User: The target is an Ldh family oxidoreductase from Enterobacteriaceae.

Target sequence: MSTILVKENELKALAFNKLTQAGLDAQTAQQVADVLVHADITGVHSHGVIRVEHYCTRLNAGGLNPKATFSIEQISPSVAILDSDDGMGHCALIKATDHAISLARETGLGFVSVKNTSHCGALSWFIEQATSQGMVAIAMAQTDTCVAPYG

Starting minibinder: HRRRDDDDDDDDDDDDLIKPIKNRDDPGVFVMRVTPDNADRLKSRVRRFAERNDIPDDDLDAVLDAIERFAQ

A model of the two together, with the target as the first chain:
Amino acid sequence: MSTILVKENELKALAFNKLTQAGLDAQTAQQVADVLVHADITGVHSHGVIRVEHYCTRLNAGGLNPKATFSIEQISPSVAILDSDDGMGHCALIKATDHAISLARETGLGFVSVKNTSHCGALSWFIEQATSQGMVAIAMAQTDTCVAPYG
Amino acid sequence: HRRRDDDDDDDDDDDDLIKPIKNRDDPGVFVMRVTPDNADRLKSRVRRFAERNDIPDDDLDAVLDAIERFAQ
């Protein structure tokens, strides 16, 4: 497992450095790098670090907002909408997942959809944030499948 | 008038009222804190959600199995 950990750290540093050079702040770049490397480690390489050049191109061309401000509109006790402000979808879905977990803790159920956003990477990252806290989760995107909790 | 009858049906409101927020290609996350008391209700809601959002049957089965496990 030490070889996997070394590869993981190297991939994270590569992604982080390119993303900050393209205009993301350190916290945003780290969040994106974490999601991308998770995809590579779990074998979903189409959603991994290979995507970094695409994101950097879009950031440099003005197609992604590197300084997005996320806002949450609470629709009901269990349902909310997050506006990603055209930001990085990985970061938006991290925040949406955290909010959905909070709603589930309070009411038993949380659903948060995200609008005005970009690709969010491999959905398993977000599912695991919920299952690590003893919850069951479904994550969805147009082209991605739902991932049920499993160890 | 008796609009309160419609309010009494709000136990199933998440399925139809959630549709507007799951619009087109927008991603989303559905999280459940399962207990023995809410497990059957959550399974019903998940089935309706899966039908409306074209969730593959294998994913639906896995989520329903997870709800059963966490209800214990």

Model: Every structure and outcome here is a computed prediction, unconfirmed by experiment.

User: True or false: the binder variant D14G+I21P+F30E+V31I binds less tightly than the starting design.

Model: True, it is predicted to bind far less tightly. Originally, binder I21 and F30 touch target F111, while binder V31 sits against target A100 and I101. The variant cannot be placed reliably. A helix-breaking proline or a charge among hydrophobic residues could be responsible.

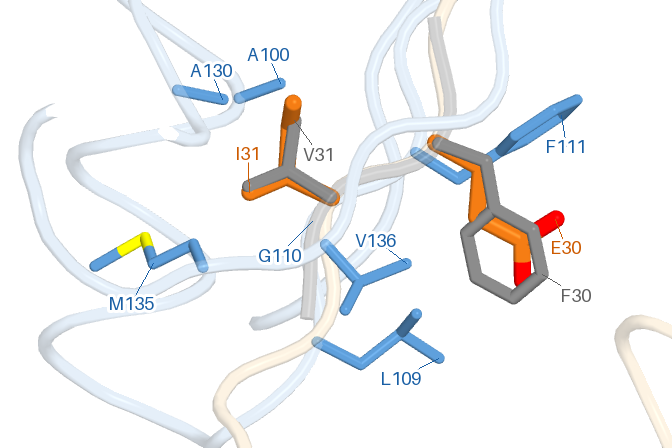
V31I and F30E near target A100, L109 and F111, with old side chains gray, new ones orange and target residues blue. Throughout, dashed lines are the polar contacts of just the one model drawn; the discussion ignores those that don't recur across predictions.

User: Consider V29F+M32L. Does it raise, lower or preserve binding?

Model: It lowers predicted binding sharply. Binder position 29 trades target L93 for a cluster including F126 and I127, and binder L32 adds target L109. However, binder P27 stops packing against target L93 and V114, so the bulky ring may displace the neighboring loop.

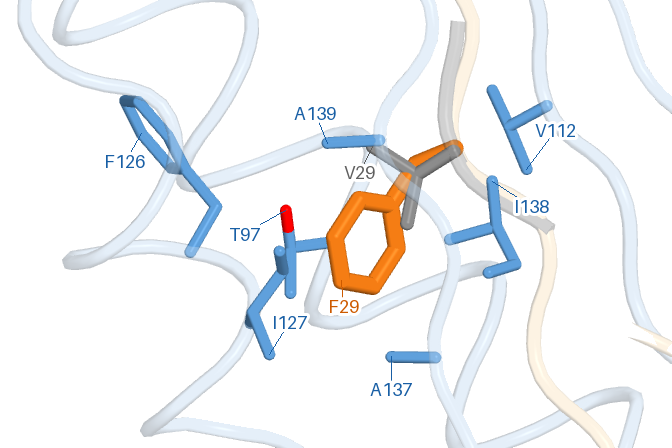
V29F near target T97, F126 and I127.

User: Give a verdict on D26Y+P27D+F30V+D59W: tighter, looser or the same?

Model: Looser, as modelled. Binder position 26 leaves target V114 and K115, D27 loses proline's packing against target V114, and the smaller V30 gives up packing against target L109 and I138. Binder W59 gains target M140, apparently without compensating.

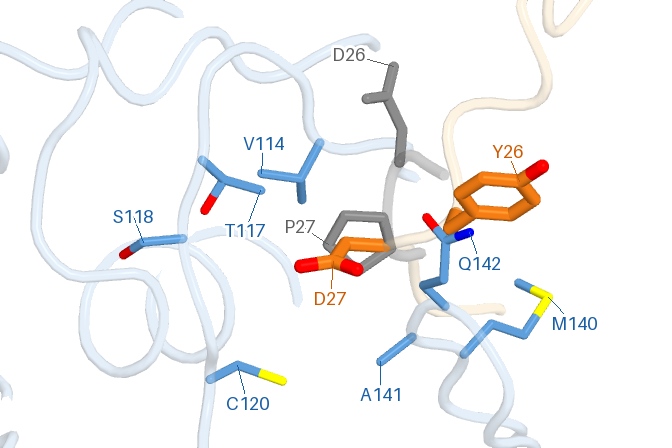
P27D and D26Y near target V114, T117 and A141.

User: I'm worried P27K+V31T might wreck binding. Should I be?

Model: Yes, binding is predicted to worsen greatly, with no dependable placement. Binder P27 originally rests against target L93 and V114, and binder V31 in a hydrophobic pocket. A charge and a hydroxyl may suit those surroundings poorly.

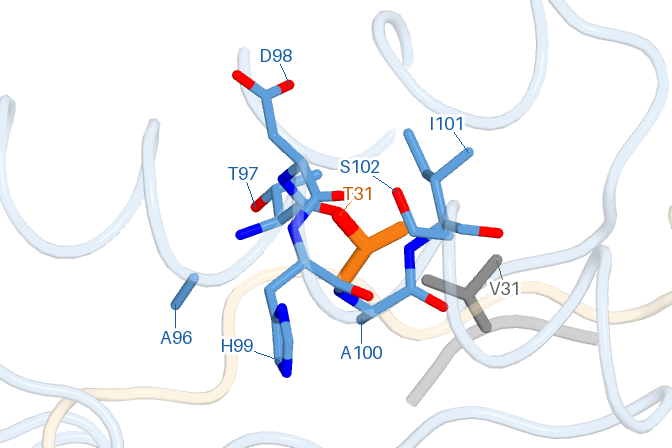
V31T overlaid on the earlier pose, near target T97, A100 and I101.

User: Does D14G+V29P+R45K+A66L improve on the parent sequence, the best so far?

Model: No, predicted binding declines steeply, and no clear pose emerges. Binder V29 forms a backbone hydrogen bond with target V112. Proline lacks an amide hydrogen and may break that strand pairing, though the other swaps could contribute.

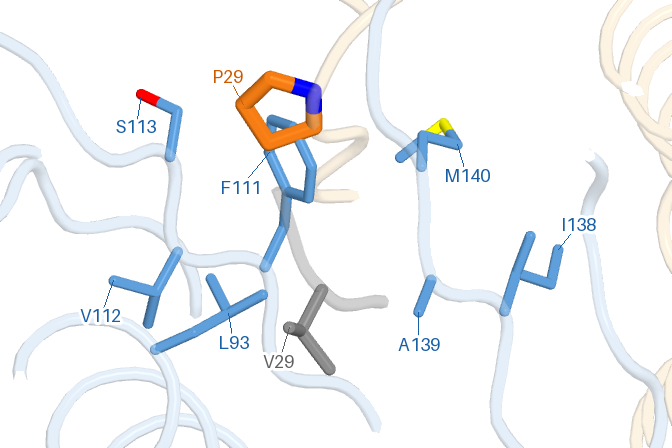
V29P overlaid on the earlier pose, near target L93 and V112.

User: True or false: D59I+A62S binds less tightly than the parent sequence.

Model: False; predicted binding is roughly equal. Binder position 59 grazes target T145 either way, and binder S62 only brushes target V147, suggesting peripheral roles. The starting design remains the parent sequence.

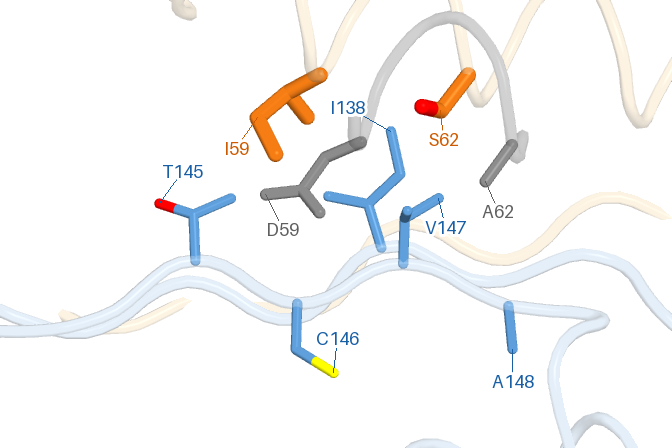
D59I and A62S near target T145 and V147.

User: Does D14L+I21T+R33F+I67Q raise, lower or preserve binding?

Model: It lowers computed binding greatly and leaves the pose uncertain. In the parent sequence, binder I21 meets target F111, and binder R33 lies against target A104 and M135. Replacing two isoleucines with polar residues, or flexible arginine with a rigid ring, may disturb packing.

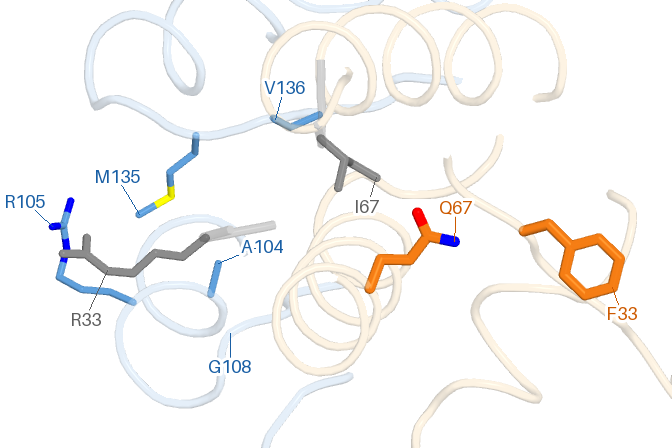
R33F and I67Q overlaid on the earlier pose, near target A104, M135 and V136.

User: Your verdict on V29I+F70R: tighter, looser or the same?

Model: Tighter in the prediction, making this the new parent sequence. Binder I29 keeps target L93 and T97 and, one carbon larger, reaches F126 and A139. Binder R70 retains phenylalanine's neighbors, adds target M135 and hydrogen-bonds to the target G134 backbone. Either swap could supply the gain.

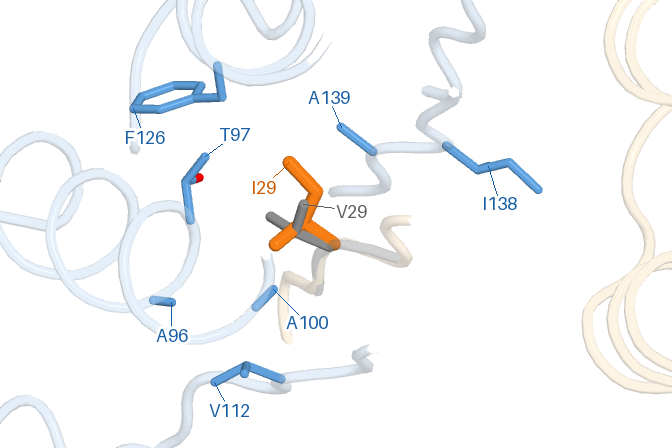
V29I near target T97, F126 and A139.

User: Should I worry that D16N+P20Q+F49D+R69L might wreck binding?

Model: Yes, binding is expected to weaken. Binder F49 covers target F111, I138 and M140, whereas the short, charged D49 has no lasting contact. Uncovering that hydrophobic patch probably outweighs binder L69 reaching target Y150.

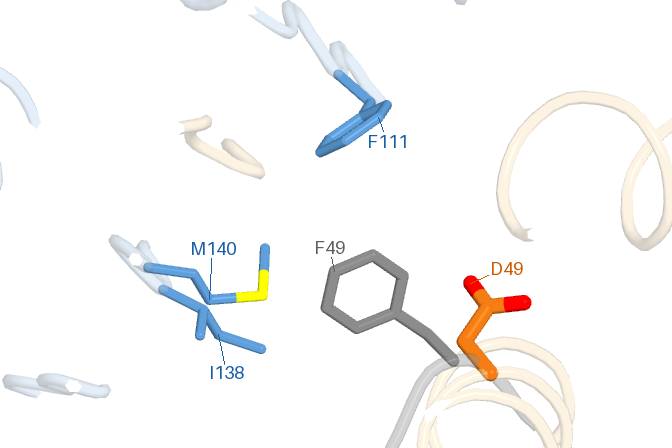
F49D near target F111, I138 and M140.

User: Compared with the parent sequence, does V31K+L42F bind better?

Model: No, predicted binding falls sharply, without a trustworthy pose. Binder L42 only skims the target, so the likelier cause is lysine's charge in the hydrophobic pocket around target A100, I101 and M135.

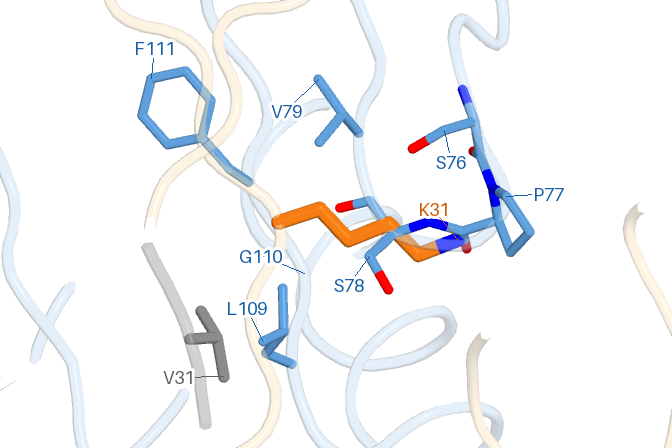
V31K overlaid on the earlier pose, near target V79, L109 and F111.

User: True or false: V31Y+L42Y binds less tightly than the parent sequence.

Model: True, far less tightly as modelled. Binder Y31 keeps much of valine's pocket, and the tyrosines at 31 and 42 hydrogen-bond to the backbones of target F126 and G108, respectively. Yet binder positions 31 and 33 lose target A104, and binder V63 loses target V147. The added bulk may shift the fit.

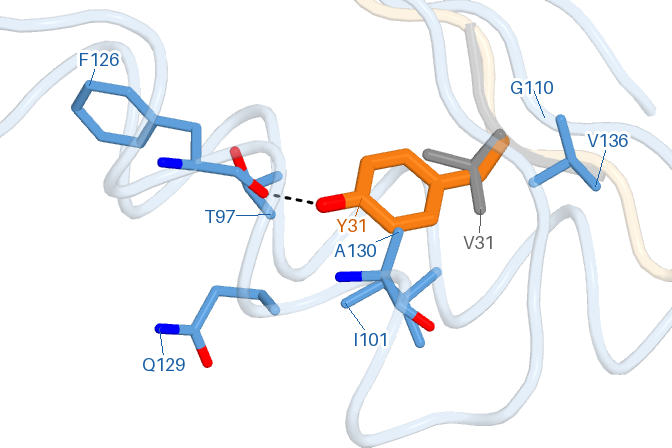
V31Y near target I101, F126 and A130.

User: Consider L17K+I29W+F30V+F49L. Does binding rise, fall or hold?

Model: It falls a long way in the prediction. Binder L49 loses the patch phenylalanine covers, and K17 only grazes target V79, where leucine rests. Binder V30 keeps its partners, while W29 adds target A96 and I127 but may be too large.

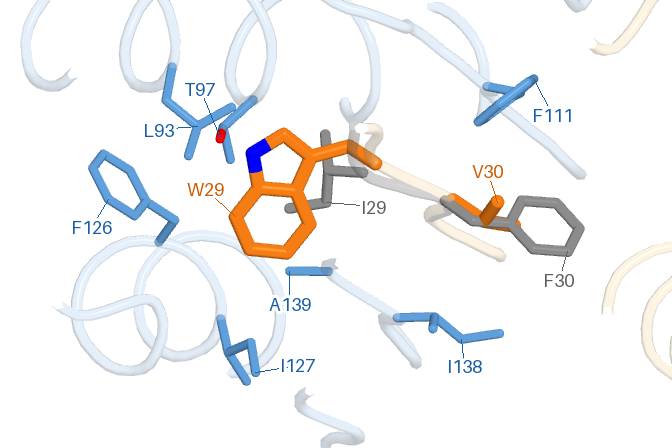
I29W and F30V near target T97, F111 and F126.

User: Give a verdict on I21L+P27N+F30M+R69A: tighter, looser or the same?

Model: Tighter, as computed, and all four swaps carry forward. Binder L21 reaches target F111 and M140, where the parent's I21 has no steady contact. Binder N27, with an amide side chain proline lacks, adds hydrogen bonds to the backbones of target S118 and Q142. Both plausibly help. Binder M30 keeps phenylalanine's hydrophobic partners, and position 69 stays off the target.

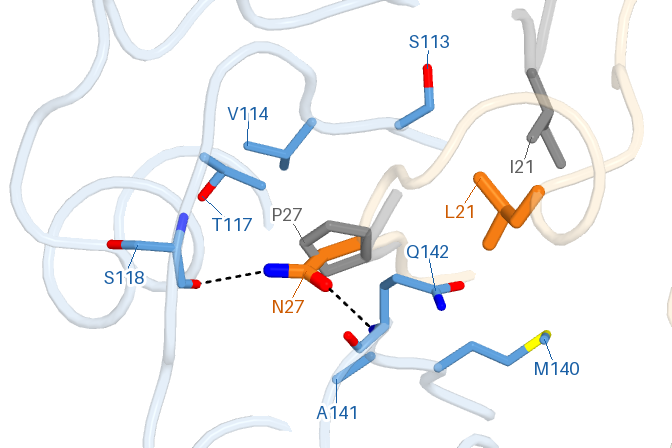
P27N and I21L near target S118, M140 and Q142.

User: I'm worried about R33V+D59Y. Should I be?

Model: Yes, predicted binding is much worse. In the parent sequence, binder R33 lies along target R105 and M135, and binder D59 meets target V147 and P149. Valine may lack the reach, or tyrosine may crowd its site, but without a reliable pose the cause is unclear.

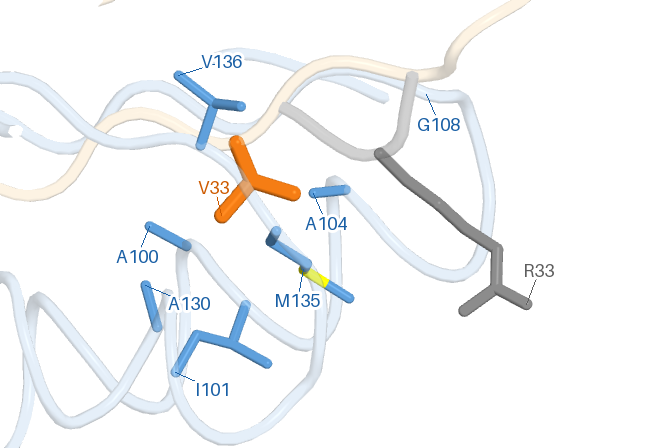
R33V overlaid on the earlier pose, near target A104, G108 and M135.

User: Does N27R+R33H+L42R+A66V improve on the parent sequence?

Model: No, modelled binding declines greatly. Binder R27 loses asparagine's hydrogen bonds to target S118 and Q142, binder H33 loses target R105, and binder R42 leaves target L109. Binder V66 still touches target V136, so the other swaps look more costly.

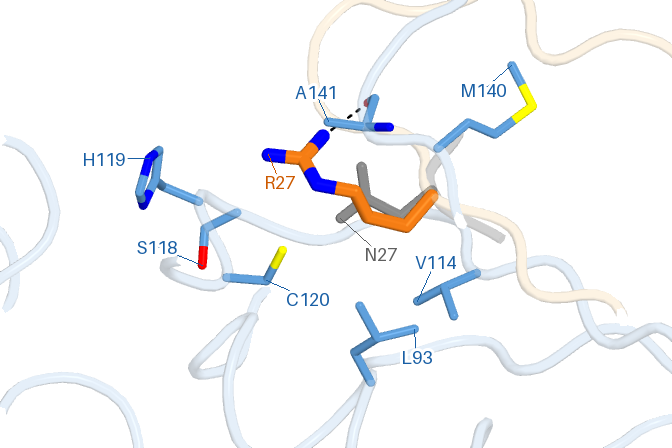
N27R near target L93, C120 and A141.

User: True or false: P20A+R24S+D26G+V31A binds less tightly than the parent sequence.

Model: False; it is predicted to bind more tightly, and the swaps are kept. Unlike proline, binder A20 touches target F111 and hydrogen-bonds through its backbone to target S113, while nearby binder D16 gains target S76. Binder S24 and G26 make only glancing contact. Binder A31 keeps target A100 and I101 but fills less of the pocket, so it may be merely tolerated.

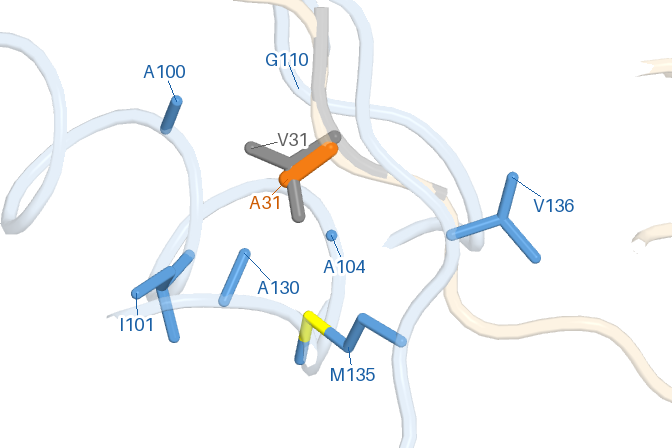
V31A near target A100, I101 and A104.

User: Which design is best overall?

Model: The one combining V29I+F70R, I21L+P27N+F30M+R69A and P20A+R24S+D26G+V31A. It is predicted to bind far better than the start, with a confidently modelled interface.

Final sequence: HRRRDDDDDDDDDDDDLIKALKNSDGNGIMAMRVTPDNADRLKSRVRRFAERNDIPDDDLDAVLDAIEARAQ

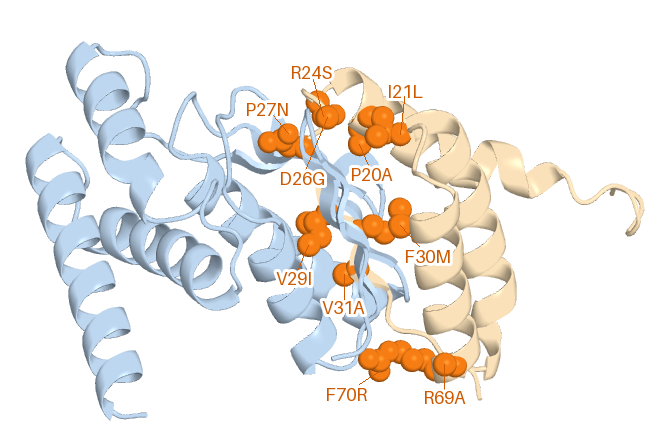
The final complex, with the target pale blue, the binder pale orange and side chains that differ from the start as orange spheres.

User: What does this target want from a binder?

Model: The predictions favor a binder strand at positions 28 to 32 whose backbone pairs with target G110 and V112 on one side and V136, I138 and M140 on the other. Side-chain preferences are inferences, since every variant combines swaps.

Along that strand, they favor a medium aliphatic residue such as isoleucine at 29, methionine or phenylalanine at 30, and alanine or valine at 31, flanked by neutral, hydrogen-bonding asparagine at 27 and long arginine at 33. From the binder's helices, nonpolar A20, L21 and aromatic F49 cover target F111, while binder R70 reaches the target G134 backbone.

They disfavor proline in the strand, large rings at 29 or 31, charges at 27, 30 or 31, and losing the ring at 49.